Q: The target is Immunity protein 74 from Actinoplanes, or possibly one domain of it: MTVRELHPQQALHVESGVTLGGAGREAMALRLGEHVLTLPVDRGYRQLRFFIPTEPRWDDDGELLPPEIADNLQAIITEIAVFWEQEPEFRSIFR

The starting nanobody, numbered sequentially rather than by an antibody scheme, is: EVQLVESGGGVVQPGGSLRLSCVASRIIVESSVMAWYRQTPGNQRDWLATIYGSGKLKYADSVKGRFTVSRDNAKNTVYLQMNSLRPEDTALYYCRDLFGNYWGQGTLVTVSS

This is the structural model for those sequences.
Amino acid sequence: MTVRELHPQQALHVESGVTLGGAGREAMALRLGEHVLTLPVDRGYRQLRFFIPTEPRWDDDGELLPPEIADNLQAIITEIAVFWEQEPEFRSIFR
Amino acid sequence: EVQLVESGGGVVQPGGSLRLSCVASRIIVESSVMAWYRQTPGNQRDWLATIYGSGKLKYADSVKGRFTVSRDNAKNTVYLQMNSLRPEDTALYYCRDLFGNYWGQGTLVTVSS
Repeated sequence: MTVRELHPQQALHVESGVTLGGAGREAMALRLGEHVLTLPVDRGYRQLRFFIPTEPRWDDDGELLPPEIADNLQAIITEIAVFWEQEPEFRSIFR
Repeated sequence: EVQLVESGGGVVQPGGSLRLSCVASRIIVESSVMAWYRQTPGNQRDWLATIYGSGKLKYADSVKGRFTVSRDNAKNTVYLQMNSLRPEDTALYYCRDLFGNYWGQGTLVTVSS
């Protein structure tokens, strides 16, 4: 369960290969290889609220995330948020 | 500061063709993942096509075979060639930088008999 900072505000979850980084003030980009999923994010005092689609799909090709990523998405994001000393919060969105 | 500017939209008859352009500033399109979307009133933006930094291409089923995305790295520009246009292709067309989550202003395409 190792998280590494690649660049300011861009972190790698080593086990999964997923990266999460800023994508403007109200979103973060989740990447795996060349795939990208942009997640809406509300930023609070030491808190990040992520809005997660109920059936996540890559923005670049519309395909479903791999089950090992999709089923563990909140856990992966939590490890990254904790590395950033932020309290993660999750909301499901219908999309 | 990042700007994406779409152009090339207009009015065409069914079966016609249009070529849209997306000129980028303050990013390098070859170093990002660039995509085209379209939107009709009251609906979400629909993904159409993606060009990766490598030049790899992906298309939504609804436009595959009719639309072609390409890139001119020297002009920092992404194109969408739209052929065999149908009335249901009428929409506002956007380009997007997926890494930075930047959008252009959109260019209107109207396919009307």

A: Every structure and binding outcome here is computed, with nothing measured.

Q: What happens with phenylalanine in place of the binder's Gly100, a CDR3 residue that grazes the target's Ala23 and Gly24?

A: The design is disfavored by the calculation, and no reliable binding pose emerges. A bulky ring may not suit this loop position.

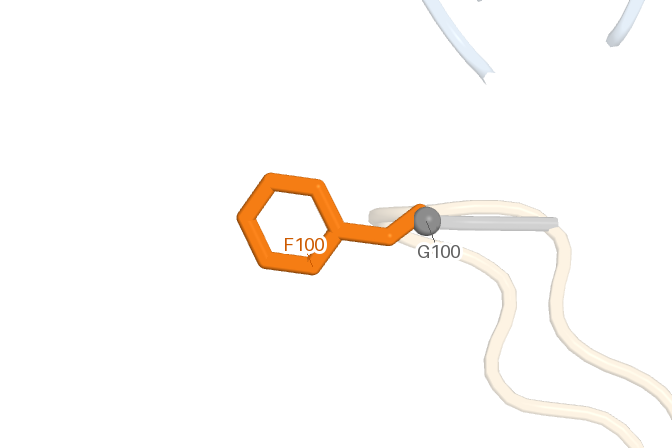
Phenylalanine in place of Gly100, with the old residue gray and the new orange; target residues, blue in these close-ups, are too distant to appear. The close-ups each come from a single predicted structure, whose polar contacts are dashed; the text counts only contacts that most of the models share.

Q: And arginine in place of Leu98, with tryptophan in place of Phe99? The leucine rests against the target's Val36, Asp59 and Asp60, the phenylalanine against its Arg31 and Val36.

A: The calculation disfavors the pair, and the pose is uncertain. Either larger side chain could disturb the hydrophobic packing around Val36.

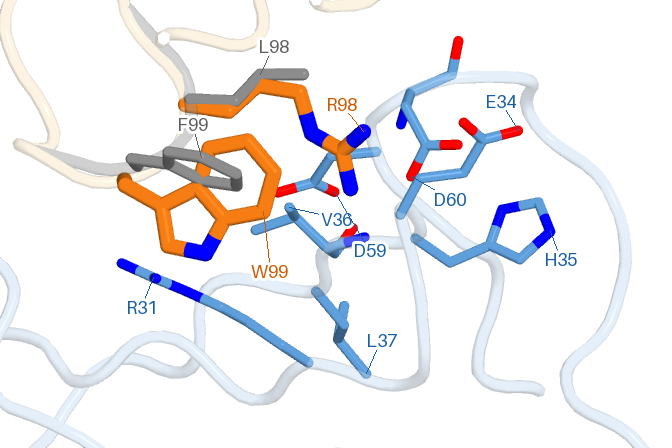
Arginine at 98 and tryptophan at 99, with target residues including Arg31, Val36, Asp59 and Asp60.

Q: In CDR2, Tyr52 touches the target's Glu34 and hydrogen-bonds to its Asp60. What about arginine in place of Tyr52?

A: This is favored, and becomes the best design so far. Arg52 still touches Glu34 and forms salt bridges with the target's Asp60 and Asp61, so positive charge probably suits this acidic loop. The binder's Val33 now meets Glu34, and its Gly53 and Ser54 backbones hydrogen-bond to that glutamate, while Lys56 and Lys58 lose their salt bridges to Glu34 and Asp61, respectively.

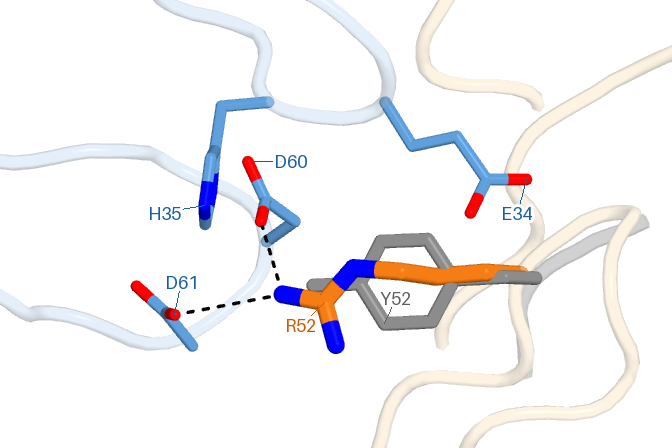
Arginine in place of Tyr52, with the target's Glu34, His35, Asp60 and Asp61.

Q: Keeping Arg52, what about proline in place of Gly53 and asparagine in place of Gly100? The first glycine's backbone bonds to the target's Glu34; the second skims its Ala23.

A: The calculation strongly favors the pair, and both carry forward. Pro53 lies against Glu34 without the backbone bond, while Asn100 only brushes the target's Ala23 and Gly24. Replacing flexible glycines may steady the loops, but neither substitution can be credited alone.

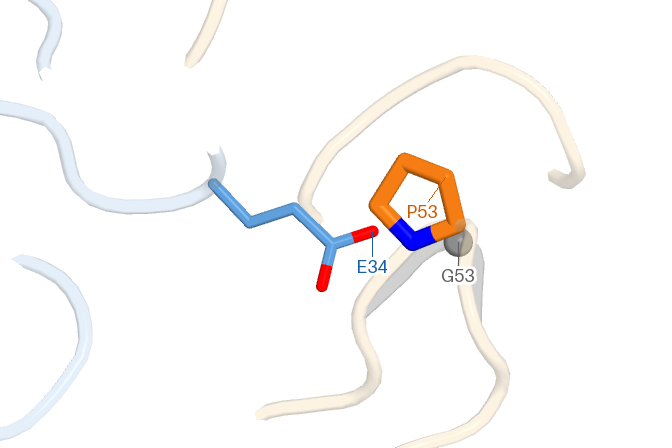
Proline in place of Gly53, with the target's Glu34.

Q: Asn101 in CDR3 contacts the target's Ala23 and Thr38. How does tyrosine in place of Asn101 fare?

A: It is strongly disfavored. The nanobody adopts a different pose, with Tyr101 against the target's Gly24. The ring may fit poorly where the small amide sat.

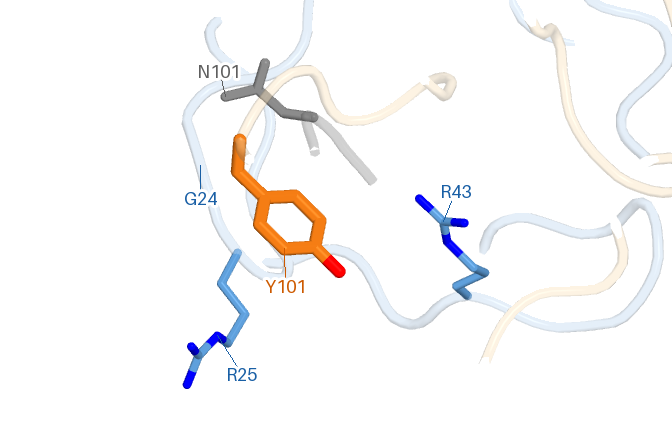
Tyrosine in place of Asn101, with the target's Gly24, Arg25 and Arg43.

Q: What about serine in place of Lys56, a CDR2 residue that now has no lasting target contact?

A: The calculation favors it, making this the best design so far. Ser56 makes no lasting contact either. The binder's Val33 gains contact with the target's Val36, while salt bridges from Lys58 to the target's Glu63 and from Arg96 to its Asp59 disappear. These shifts do not clearly explain the gain.

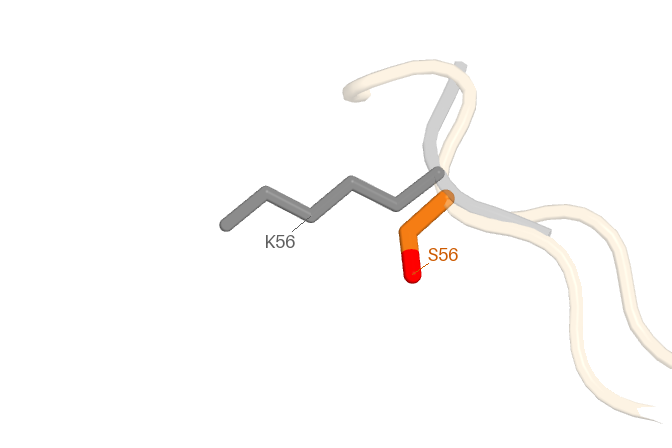
Serine in place of Lys56, with no target residue near enough to draw.

Q: With Ser56 retained, what about valine in place of Ser54, whose backbone and hydroxyl both hydrogen-bond to the target's Glu34?

A: That is heavily disfavored, leaving no dependable pose. Valine has no hydroxyl to offer the carboxylate, which likely matters.

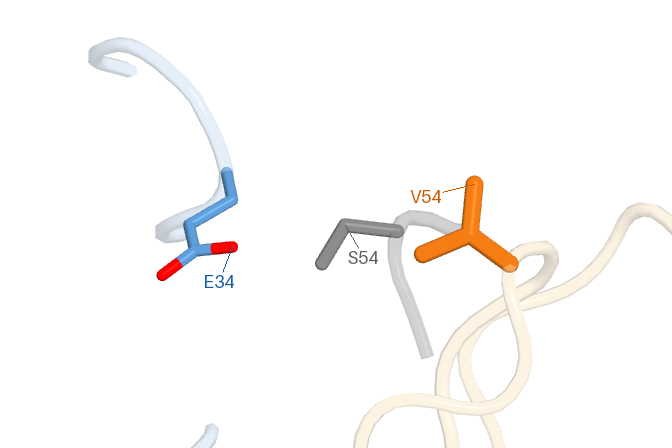
Valine in place of Ser54, with the target's Glu34.

Q: And isoleucine in place of Leu98, which still sits against the target's Val36, Asp59 and Asp60?

A: The calculation strongly disfavors it and cannot place the binder confidently. Isoleucine is equally hydrophobic but branches nearer the backbone, so shape seems important here.

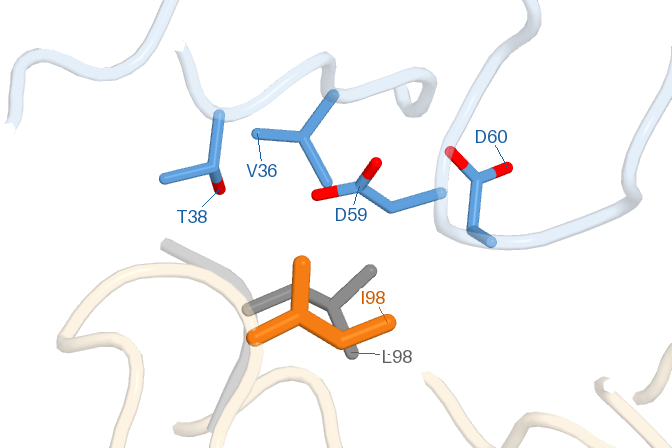
Isoleucine in place of Leu98, with the target's Val36, Thr38, Asp59 and Asp60.

Q: What about isoleucine in place of Thr50, plus glutamine in place of Pro53? In CDR2, the threonine hydrogen-bonds to the backbone of the target's Asp60, and the proline touches its Glu34.

A: This design is strongly disfavored, with an unresolved pose. Losing the hydroxyl, the proline's rigidity or both could be responsible.

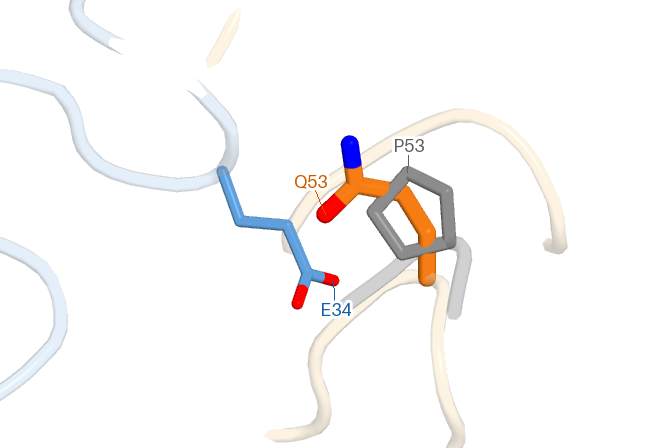
Glutamine in place of Pro53, with the target's Glu34.

Q: Asn100 grazes the target's Ala23, and Asn101 contacts its Ala23 and Thr38. What about tyrosine in place of Asn100 and isoleucine in place of Asn101?

A: The calculation disfavors them by a wide margin. In a changed pose, Tyr100 has no stable contact and Ile101 meets the target's Gly22, Ala23 and Gly24. As with tyrosine at 101, the Thr38 contact is gone, hinting that asparagine helps position the loop.

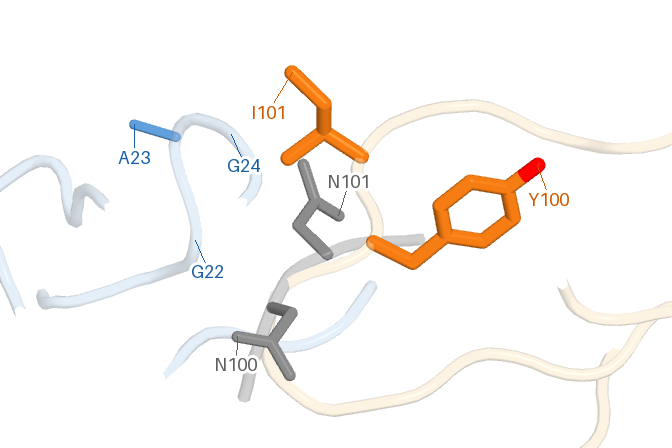
Tyrosine at 100 and isoleucine at 101, with the target's Gly22, Ala23 and Gly24.

Q: How about glycine in place of Arg52 and lysine in place of Asn100? The arginine pairs with the target's Asp60 and Asp61; the asparagine skims its Ala23.

A: They are strongly disfavored, and no trustworthy pose appears. Glycine cannot form those salt bridges, a plausible cause, though the lysine may contribute.

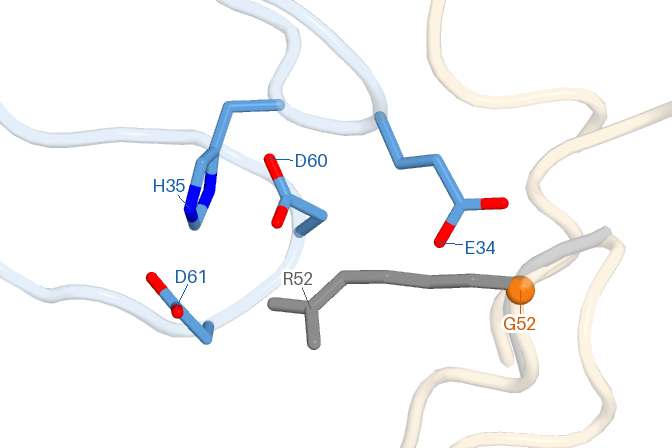
Glycine in place of Arg52, with the target's Glu34, His35, Asp60 and Asp61.

Q: And lysine in place of Arg52, the partner of those aspartates, with leucine in place of Phe99, which lies against the target's Arg31 and Val36?

A: This too is heavily disfavored, its pose in doubt. Keeping charge and hydrophobicity is not enough; arginine's broad guanidinium group, the aromatic ring or both may matter.

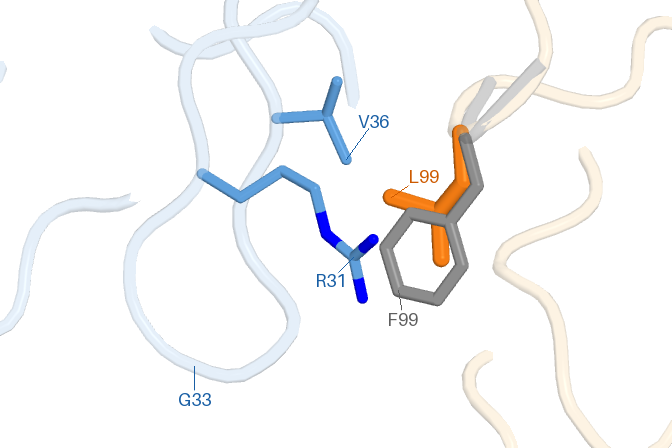
Leucine in place of Phe99, with the target's Arg31, Gly33 and Val36.

Q: At the same two contact sites, what about tyrosine in place of Arg52 and glutamate in place of Phe99?

A: The calculation strongly disfavors the combination and settles on no pose. Tyrosine reverses a favored substitution, and glutamate, though it might pair with the target's Arg31, probably suits its Val36 poorly.

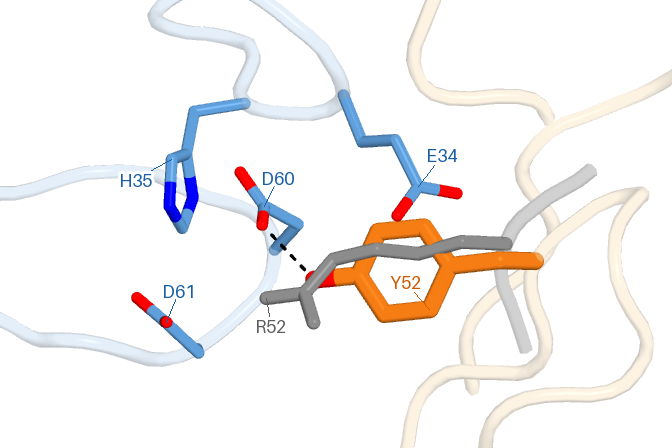
Tyrosine in place of Arg52, with the target's Glu34, His35, Asp60 and Asp61.

Q: Val33 in CDR1 touches the target's Glu34 and Val36, and Phe99 its Arg31 and Val36. What about asparagine in place of each?

A: The result is strongly disfavored, without a convincing pose. Two polar amides presumably cover Val36 poorly, though their effects cannot be separated.

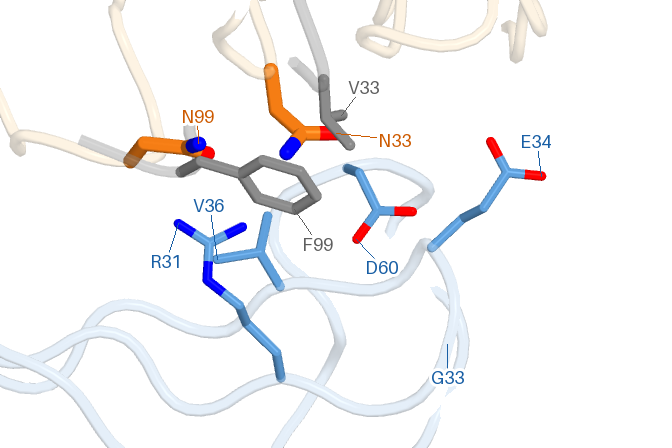
Asparagines at 33 and 99, with target residues including Arg31, Glu34 and Val36.

Q: Arg96 in CDR3 hydrogen-bonds to the target's Thr38. What does phenylalanine in place of Arg96 do?

A: The calculation heavily disfavors it, and the binder's placement is unclear. The ring cannot make that bond and removes positive charge near the target's Asp59, both likely costs.

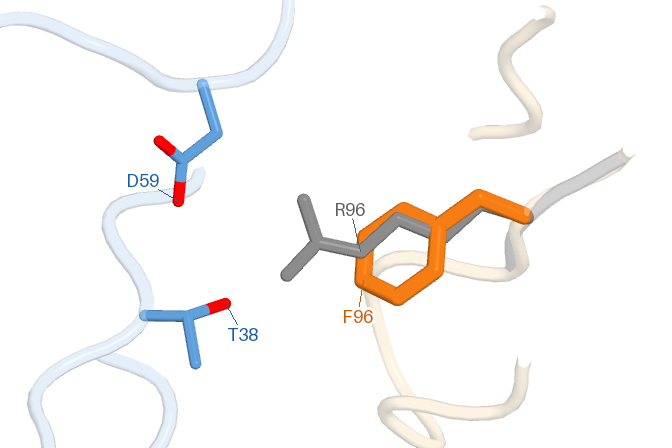
Phenylalanine in place of Arg96, with the target's Thr38 and Asp59.

Q: What about tyrosine in place of Ser54, the hydrogen-bonding partner of the target's Glu34?

A: It is strongly disfavored, again lacking a reliable pose. Tyrosine holds its hydroxyl much farther out. Together with the valine result, this suggests the position needs something both small and polar.

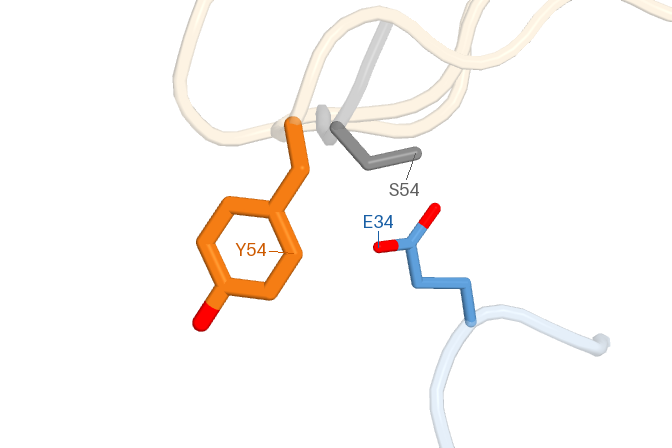
Tyrosine in place of Ser54, with the target's Glu34.

Q: And tyrosine in place of Lys58, which rests against the target's Asp61 from CDR2?

A: The calculation disfavors this sharply and finds no firm pose. Even without a salt bridge, a flexible, positive side chain may suit the acidic loop better than a ring.

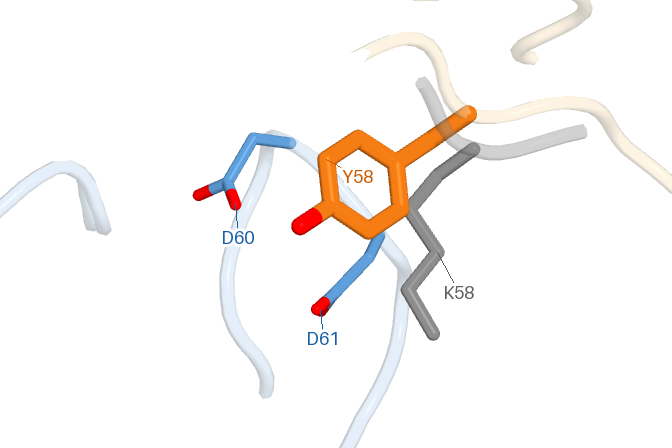
Tyrosine in place of Lys58, with the target's Asp60 and Asp61.

Q: Which design is best overall?

A: The one carrying Arg52, Pro53, Ser56 and Asn100. It is strongly favored over the start, and its predicted interface is confident: EVQLVESGGGVVQPGGSLRLSCVASRIIVESSVMAWYRQTPGNQRDWLATIRPSGSLKYADSVKGRFTVSRDNAKNTVYLQMNSLRPEDTALYYCRDLFNNYWGQGTLVTVSS

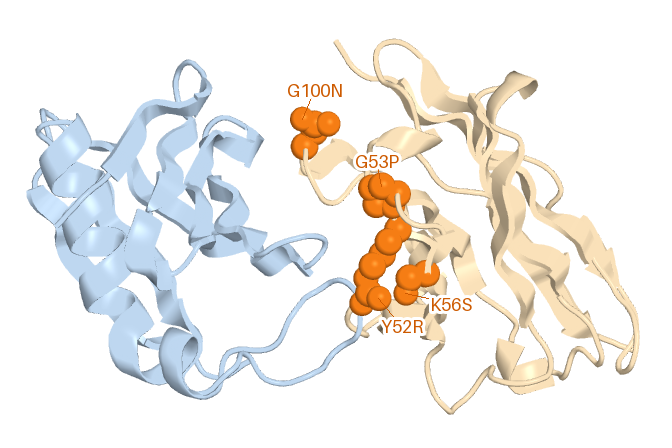
The final complex, with the target pale blue, the binder pale orange and side chains that differ from the start as orange spheres.

Q: What does this target want from a binder?

A: The predictions favor positive charge and hydrogen bonds at the target's Asp59–Asp61 loop. The binder's Arg52 supplies salt bridges, Lys58 lies alongside, and Thr50 and the framework residues Tyr37 and Trp47 bond to the loop's backbone. The target's Glu34 is met by a small hydroxyl side chain at binder position 54, beside Pro53. Its Val36 takes hydrophobic cover from Val33, Leu98 and Phe99, while its Thr38 meets the polar Arg96 and Asn101.

The predictions argue against aromatic rings at binder positions 54, 58, 96, 100 and 101, and against valine at 54 or isoleucine at 98. Keeping Val33, Thr50 and Phe99 also looks prudent, though they change only in paired substitutions, so their individual importance is less certain.